Tuning a helical minibinder against an Actinocatenispora N-acetyltransferase domain protein

This site on an N-acetyltransferase domain-containing protein from Actinocatenispora posed a mixed chemical problem. Leucines and aromatic rings lay beside proline-rich loops and charged side chains, so a binder had to cover nonpolar surface while accommodating polar groups that are costly to strip of water. All structures and outcomes described here were computed, and none came from a binding measurement.

The target sequence was: MISVRPVPPDDAALTTLGVADPPPWALCLLAERDGTAVGCCVLTGAPPGPPGVVELVRIDTLVVLPGVAGAERALLTAAERFAARLGASAVLLAEYRPGIEVAGYRPTDDGYRKPLPQR

The starting binder, 67 residues with two helices, was: MSEIEAIIKNFRWQVQFLADTLEDKYEEFLRTGNFGDFLRDVDELVRLLRENARVFLRRVRRALRRR

Computed backbone of the complex, before any changes:
Amino acid sequence: MISVRPVPPDDAALTTLGVADPPPWALCLLAERDGTAVGCCVLTGAPPGPPGVVELVRIDTLVVLPGVAGAERALLTAAERFAARLGASAVLLAEYRPGIEVAGYRPTDDGYRKPLPQR
Amino acid sequence: MSEIEAIIKNFRWQVQFLADTLEDKYEEFLRTGNFGDFLRDVDELVRLLRENARVFLRRVRRALRRR
């Protein structure tokens, strides 16, 4: 079972997964399997901005350990749910990731975007 | 953005994520009727919130000393 929870940007698990010095305002999500860190992602929005006004949630970093089934999907699902609940219109994955189109992301000039349900 | 403002924004998003999770667990309870599972899930969310709040205060305290 893969669980996803928020961690502070200086959490040691992020460093262990190879994520150094994320923005201090970023929401960092940690994926765990049986209590062991297996992936993470770093979420940002337009900083600074009015509270409760978020048009786009950006995934700056997405790291998954090799061979851990479901970790990528769990992180993407958590990020998309969070962004939708904030009222964002899309999630932007800011890095190239082969096969991400199967998850509903489309290429754009700034990465890959997945539109989110509105209203 | 100042260091303190960033720490506050980070904590607000962490709390929002946990609140969204609580709503999901409540919806699951409404579908299944399993109150024991819901209480267990809430206990875990409270634990996570307490840990996140403790770290938040440590970060604020450290930032104020660093000036």
């Amino acid at each position: 079972m893969i669980s996803v929870r928020p961690v502070p940007p200086d959490d040691a698990a992020l460093t262990t997964l190879g994520v150094a010095d994320p923005p201090p305002w970023a929401l960092c999500l940690l994926a765990e399997r049986d209590g062991t860190a297996v992936g993470c992602c770093v979420l940002t929005g337009a900083p600074p901005g009015p509270p409760g006004v978020v048009e786009l949630v950006r995934i700056d970093t997405l790291v998954v350990l090799p061979g851990v089934a479901g970790a990528e999907r769990a992180l993407l699902t958590a990020a998309e749910r969070f962004a939708a609940r904030l009222g964002a219109s899309a999630v932007l994955l800011a890095e190239y990731r082969p096969g991400i189109e199967v998850a509903g992301y489309r290429p754009t000039d700034d990465g890959y975007r997945k539109p989110l349900p509105q209203r | 953005m100042s260091e303190i403002e960033a720490i506050i924004k980070n904590f607000r998003w962490q709390v929002q994520f946990l609140a969204d999770t609580l709503e999901d667990k409540y919806e699951e309870f409404l579908r299944t009727g399993n109150f024991g599972d819901f209480l267990r899930d809430v206990d875990e969310l409270v634990r996570l919130l307490r840990e996140n709040a403790r770290v938040f205060l440590r970060r604020v305290r450290r930032a104020l000393r660093r000036r």

Each step altered the incumbent, the best design up to that point. The first changed the binder's tryptophan 13 to valine. From the first helix, Trp13 had lain against the target's Leu27, Leu43, Thr44, Gly45, Phe82 and Leu86. Predicted affinity fell sharply, and the variant could not be placed reliably on the target. Valine was probably too small to cover this broad, mostly nonpolar patch.

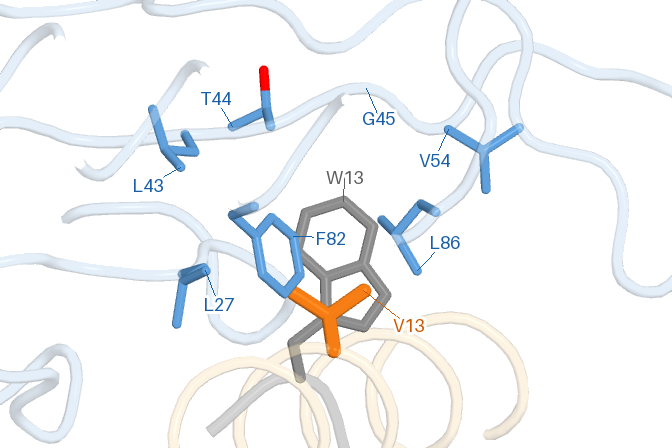
Tryptophan 13 to valine near target Leu27, Phe82 and Leu86, with the old side chain gray, the new one orange and target residues blue. Only one of the repeated predictions is pictured each time, with dashes for its possible hydrogen bonds; the text follows the consensus of the predictions, so the two can differ.

The second step changed phenylalanine 17 to methionine and aspartate 24 to asparagine, both on the first helix. Phe17 had touched target Pro6, Leu27, Leu29, Ala78 and Phe82, while Asp24 had formed salt bridges with target Arg81 and Arg85. A large predicted loss followed, with no dependable binding arrangement. Removing the ring, the charge or both could have been responsible.

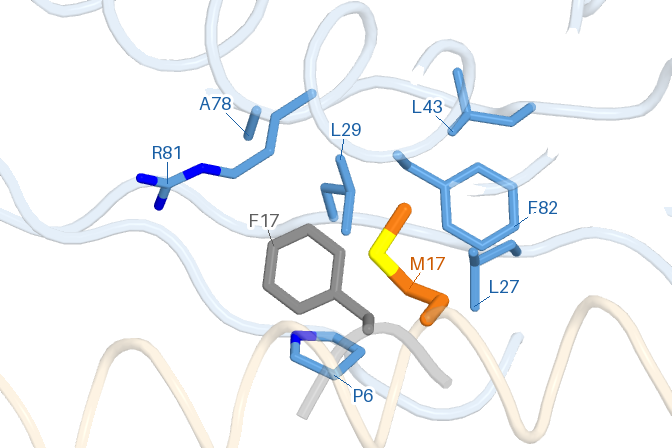
Phenylalanine 17 to methionine among target Pro6, Leu27, Leu29 and Phe82.

Next came asparagine 10 to aspartate. This first-helix residue had contacted target Pro9 and Trp25 and hydrogen-bonded to the backbone of Ala26. Predicted binding was greatly reduced, and the binder's placement became uncertain. Aspartate has nearly the same shape, so the likely trouble was a buried charge or the loss of a side-chain hydrogen-bond donor.

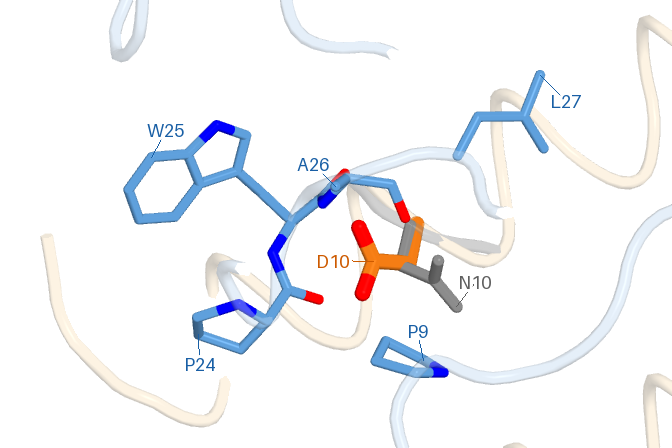
Asparagine 10 to aspartate, overlaid on the incumbent's pose, near target Pro9, Trp25 and Ala26.

The fourth step combined lysine 9 to methionine with phenylalanine 17 to tryptophan. Lys9, on the first helix, had grazed target Trp25 and Pro47, and Phe17 had occupied the patch around target Leu29. Predicted binding was essentially unchanged, and the incumbent stayed. Met9 rested on target Trp25, while Trp17 met target Val4, Pro6, Leu29 and Phe82, suggesting room for another aromatic ring.

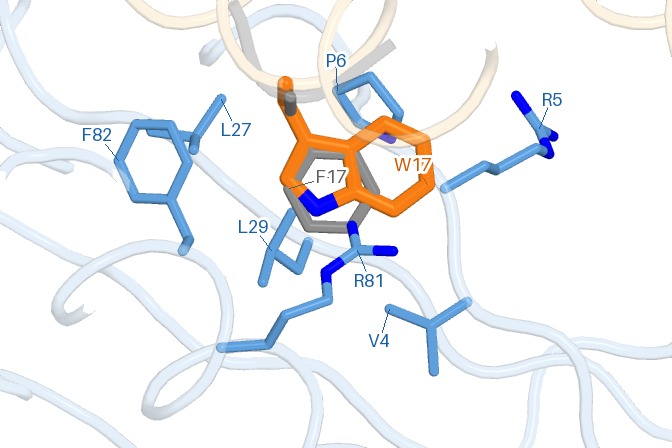
Phenylalanine 17 to tryptophan beside target Val4, Pro6, Leu29 and Phe82.

Lysine 9 to glutamine was then paired with asparagine 52 to arginine. Both original residues made only light contacts, Lys9 with target Trp25 and Pro47, and Asn52, on the second helix, with target Pro6. The pair was predicted to diminish binding severely. No trustworthy complex emerged, though a long, charged arginine might have crowded the proline-rich stretch.

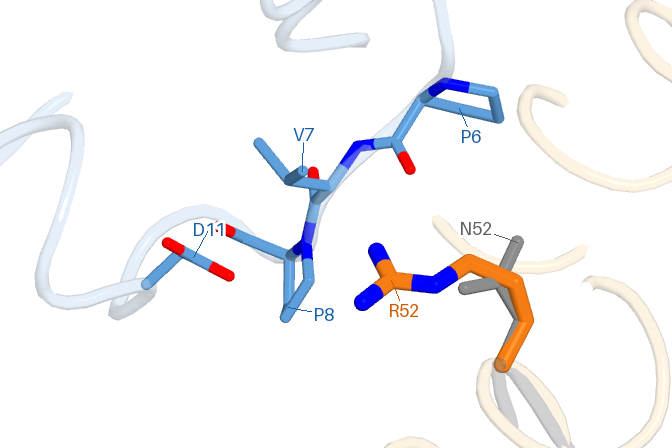
Asparagine 52 to arginine, overlaid on the incumbent's pose, near target Pro6, Val7 and Pro8.

The sixth step changed asparagine 10 to methionine, at the hydrogen bond to target Ala26. Predicted affinity fell steeply, leaving no clear binding mode. Methionine is longer and nonpolar, and probably suited neither the space nor the backbone partner.

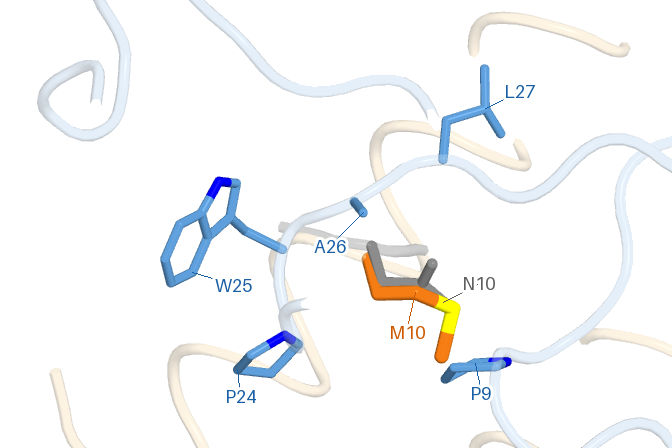
Asparagine 10 to methionine near target Pro9, Trp25 and Ala26.

Tryptophan 13 to glutamate followed, replacing the ring that lay against target Leu27, Leu43 and Phe82. The predicted loss was large, and new contacts could not be assigned. A carboxylate among these nonpolar groups would presumably surrender water for little return.

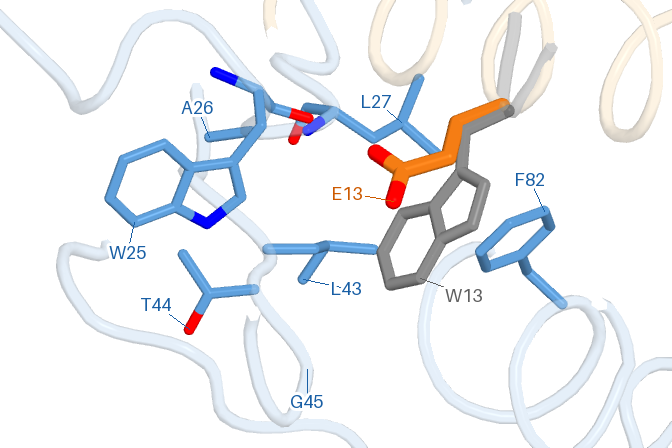
Tryptophan 13 to glutamate, overlaid on the incumbent's pose, near target Leu27, Leu43 and Phe82.

At the same patch, the eighth step changed tryptophan 13 to threonine. Predicted binding was strongly reduced, again without a credible complex. Threonine is short and branched like valine, and likely left much of the patch uncovered.

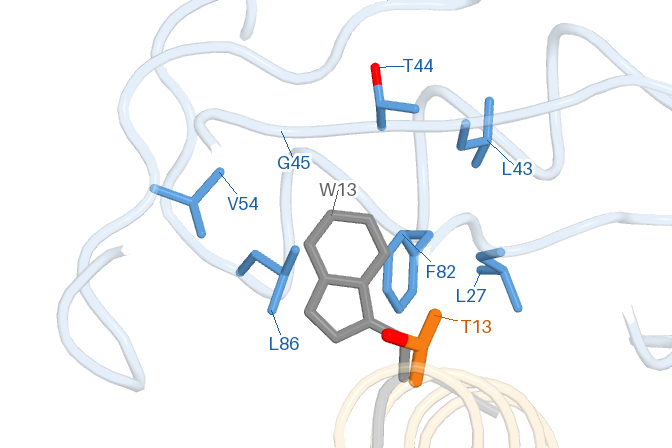
Tryptophan 13 to threonine, overlaid on the incumbent's pose, near target Leu27, Phe82 and Leu86.

The ninth step changed leucine 48 to aspartate on the second helix, where the leucine had leaned on target Arg5. Predicted affinity rose sharply, and this variant became the incumbent. Asp48 only brushed Arg5, while binder Asp24 gained close contact with target Arg81. A negative charge plausibly suited the arginine's surroundings better than a hydrocarbon did, although no salt bridge from Asp48 appeared to explain so large an effect.

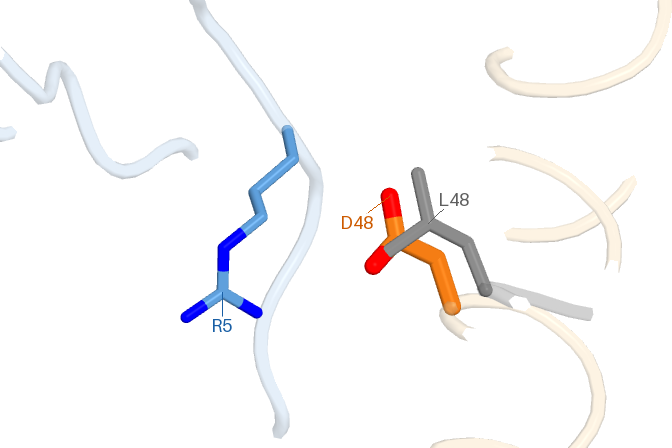
Leucine 48 to aspartate beside target Arg5.

With Asp48 retained, the tenth step changed aspartate 20 to glycine on the first helix. Asp20 had engaged target Arg85 through packing, a salt bridge and a backbone hydrogen bond. Predicted binding improved, and the change was carried forward. Gly20 scarcely reached Arg85, and binder Gln16 lost its contact with target Phe82. These losses did not explain the result; perhaps removing the side chain let the helix settle more comfortably.

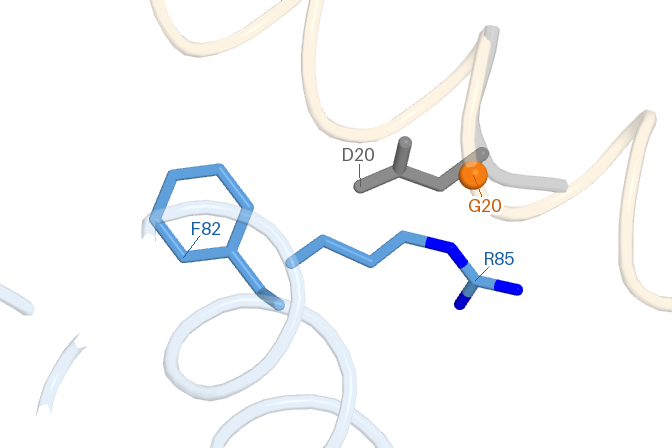
Aspartate 20 to glycine near target Phe82 and Arg85.

Arginine 65 to alanine altered a residue near the end of the second helix that had no consistent target contact. Predicted affinity held level, and the change was not kept. Alanine likewise had no steady partner, as expected away from the interface.

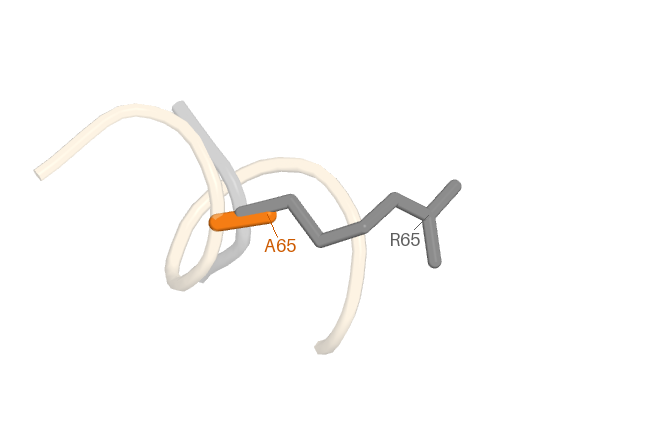
Arginine 65 to alanine, with no target residue close enough to draw.

The twelfth step changed glutamate 23 to glutamine, at a first-helix salt bridge to target Arg85. Predicted binding was about the same, so Glu23 remained. Gln23 merely skimmed Arg85, suggesting that this bridge added little, possibly because neighboring Asp24 could pair with the same arginine.

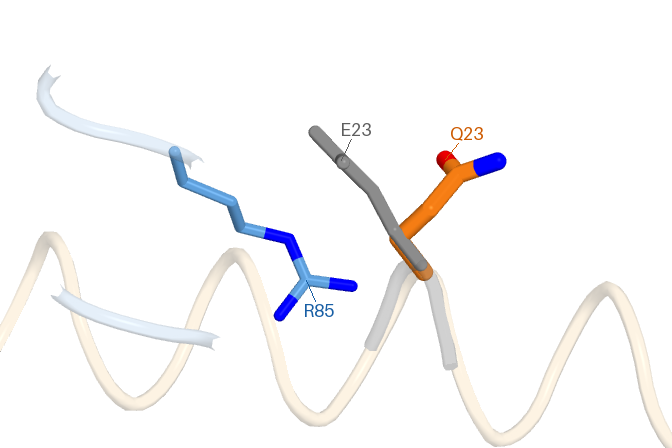
Glutamate 23 to glutamine beside target Arg85.

Next was arginine 59 to isoleucine. From the second helix, Arg59 had lain against target Pro9 and hydrogen-bonded to the backbone of Pro24. The result was a large predicted loss. Ile59 only grazed target Asp10, although binder Trp13 picked up target Leu43. Isoleucine probably failed because it lacks arginine's reach and hydrogen-bonding tip.

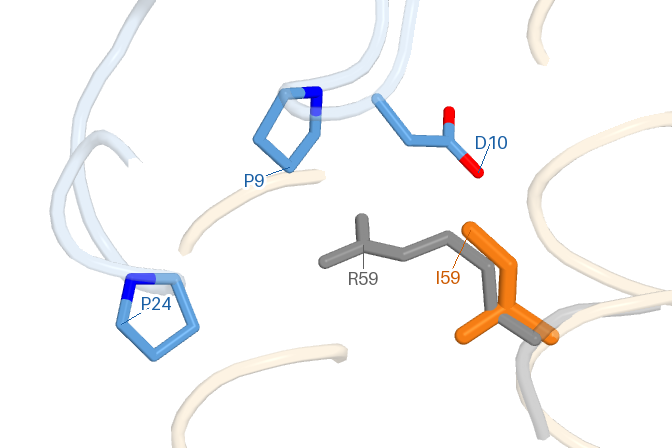
Arginine 59 to isoleucine near target Pro9, Asp10 and Pro24.

The fourteenth step changed tryptophan 13 to tyrosine. In the incumbent, Trp13 touched target Leu27, Thr44, Phe82 and Leu86. Predicted binding was effectively unchanged, and tryptophan was retained. Tyr13 still met Leu27 and Phe82. Set against valine, threonine and glutamate, this suggested that a large aromatic face was the essential feature.

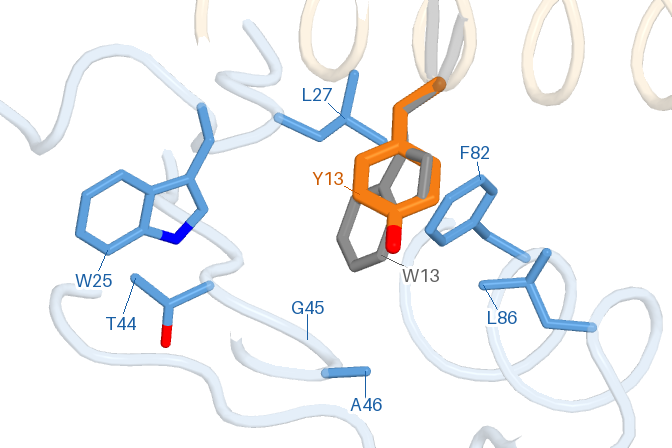
Tryptophan 13 to tyrosine among target Leu27, Thr44, Phe82 and Leu86.

Lysine 9 to glutamine was then combined with leucine 18 to isoleucine on the first helix. Lys9 had by now settled against target Trp25, and Leu18 against target Pro6. Predicted affinity hardly moved, and neither change was adopted. Gln9 contacted target Pro51, Ile18 kept Pro6, and binder Trp13 added target Leu43. The tolerance of Gln9 here pointed toward Arg52 as the trouble in the fifth step, though the backgrounds differed.

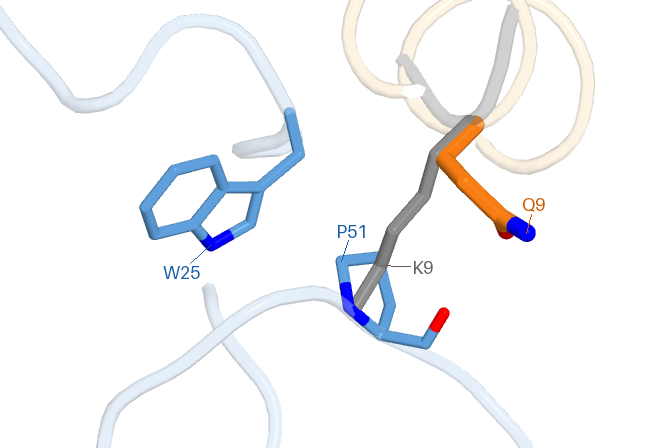
Lysine 9 to glutamine near target Trp25 and Pro51.

The sixteenth step changed leucine 18 to lysine, at the same contact with target Pro6. This was predicted to diminish binding greatly. Lys18 still touched Pro6 and binder Trp13 gained target Leu43, but binder Asn52 and Arg59 lost their hydrogen bonds to the backbones of target Pro6 and Pro24. A charge at this nonpolar contact may have disturbed the seating of the second helix.

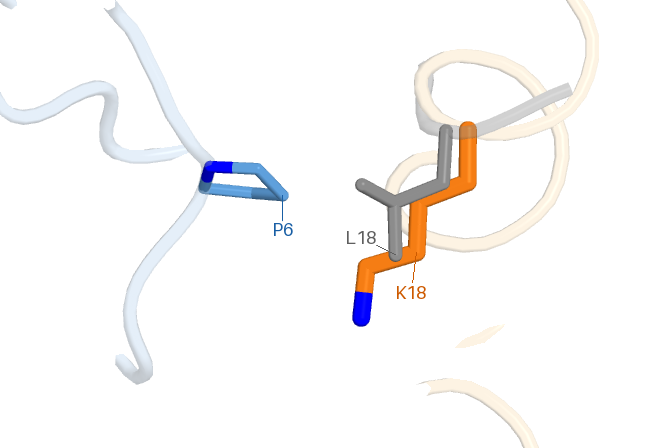
Leucine 18 to lysine beside target Pro6.

Glycine 20 to alanine added a methyl group where the binder had only brushed target Arg85. Predicted affinity fell, so glycine stayed. Ala20 pressed against Arg85, binder Glu27 formed a salt bridge to it, and binder Trp13 reached target Leu43. The added contacts did not account for the loss, but with both alanine and aspartate trailing glycine, the position seemed to favor minimal bulk.

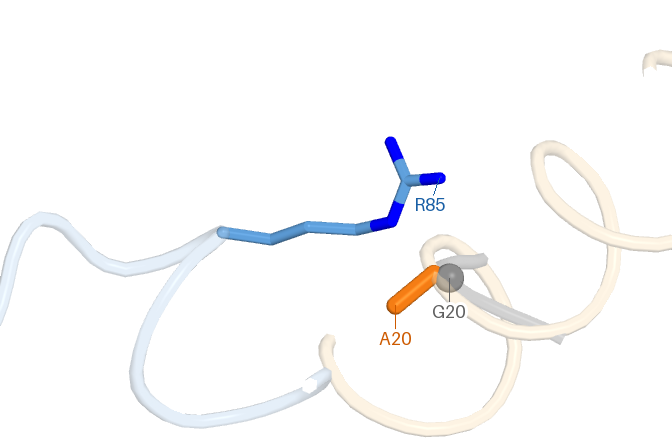
Glycine 20 to alanine beside target Arg85.

The eighteenth step changed glutamine 14 to methionine on the first helix, where Gln14 had touched target Pro6 and Leu27. There was no clear predicted gain or loss, and the incumbent stood. Met14 kept only Pro6, while binder Trp13 and Asn52 gained contacts with target Leu43 and Pro8, respectively. The amide was apparently dispensable.

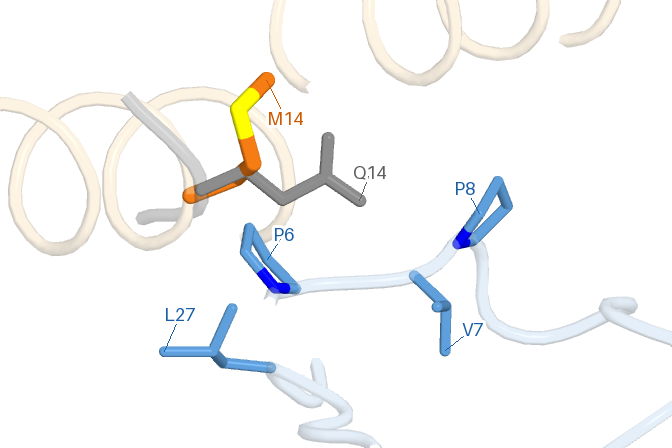
Glutamine 14 to methionine near target Pro6, Pro8 and Leu27.

Asparagine 10 to serine was then paired with valine 55 to alanine. Asn10 had touched target Pro9 and Trp25 and bonded to the Ala26 backbone, while Val55, on the second helix, had rested on target Pro8. Together they were predicted to boost binding, and both were kept. Ser10 preserved the Trp25 contact and the hydrogen bond, and Ala55 still met Pro8. Binder Trp13 gained target Leu43, and new salt bridges joined binder Glu51 to target Arg5 and binder Arg62 to target Asp10. Smaller side chains may have allowed a closer approach, but neither change could be credited alone.

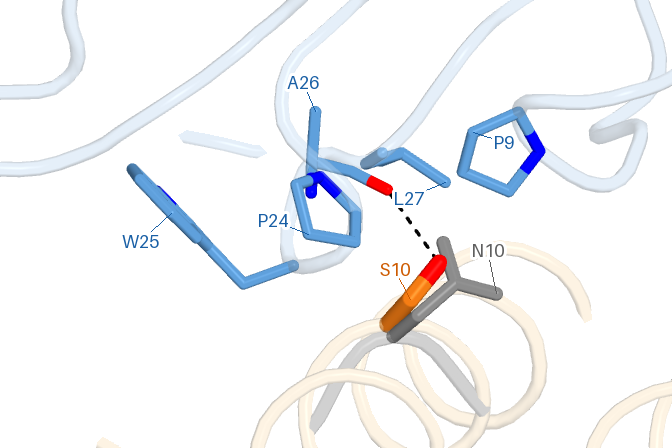
Asparagine 10 to serine near target Pro9, Trp25 and Ala26.

This design, carrying Ser10, Gly20, Asp48 and Ala55, was the best overall, with a confidently modelled interface and a large predicted gain over the start. Its sequence was: MSEIEAIIKSFRWQVQFLAGTLEDKYEEFLRTGNFGDFLRDVDELVRDLRENARAFLRRVRRALRRR

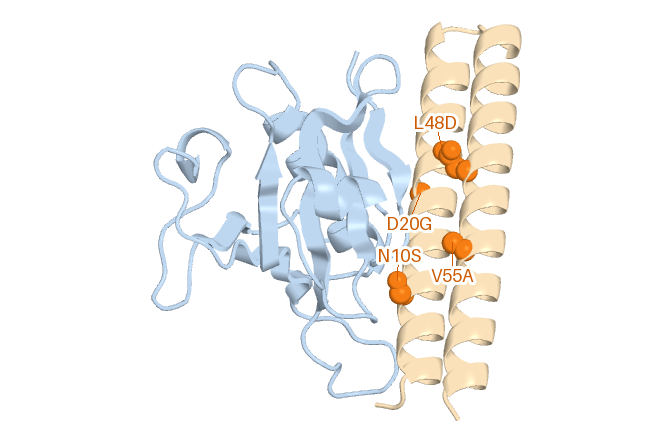
The final complex, with the target pale blue, the binder pale orange and side chains that differ from the start as orange spheres.

The predictions favored a binder with a large aromatic residue at position 13 against target Leu27 and Phe82, and leucine or isoleucine at 18 against target Pro6. An aromatic ring at 17 also seemed suitable, although that position was never changed alone. Around this core, they favored a small, neutral hydrogen-bonding residue at 10 for target Ala26, arginine at 59 for target Pro24, glycine at 20 and aspartate at 48 near target Arg5, with alanine at 55 supported only alongside Ser10. Acidic side chains faced target Arg81 and Arg85, and arginines faced target Asp10, though not every salt bridge mattered. The predictions disfavored small or acidic residues at 13, aspartate or methionine at 10, lysine at 18, added bulk at 20, isoleucine at 59 and, less certainly, arginine at 52.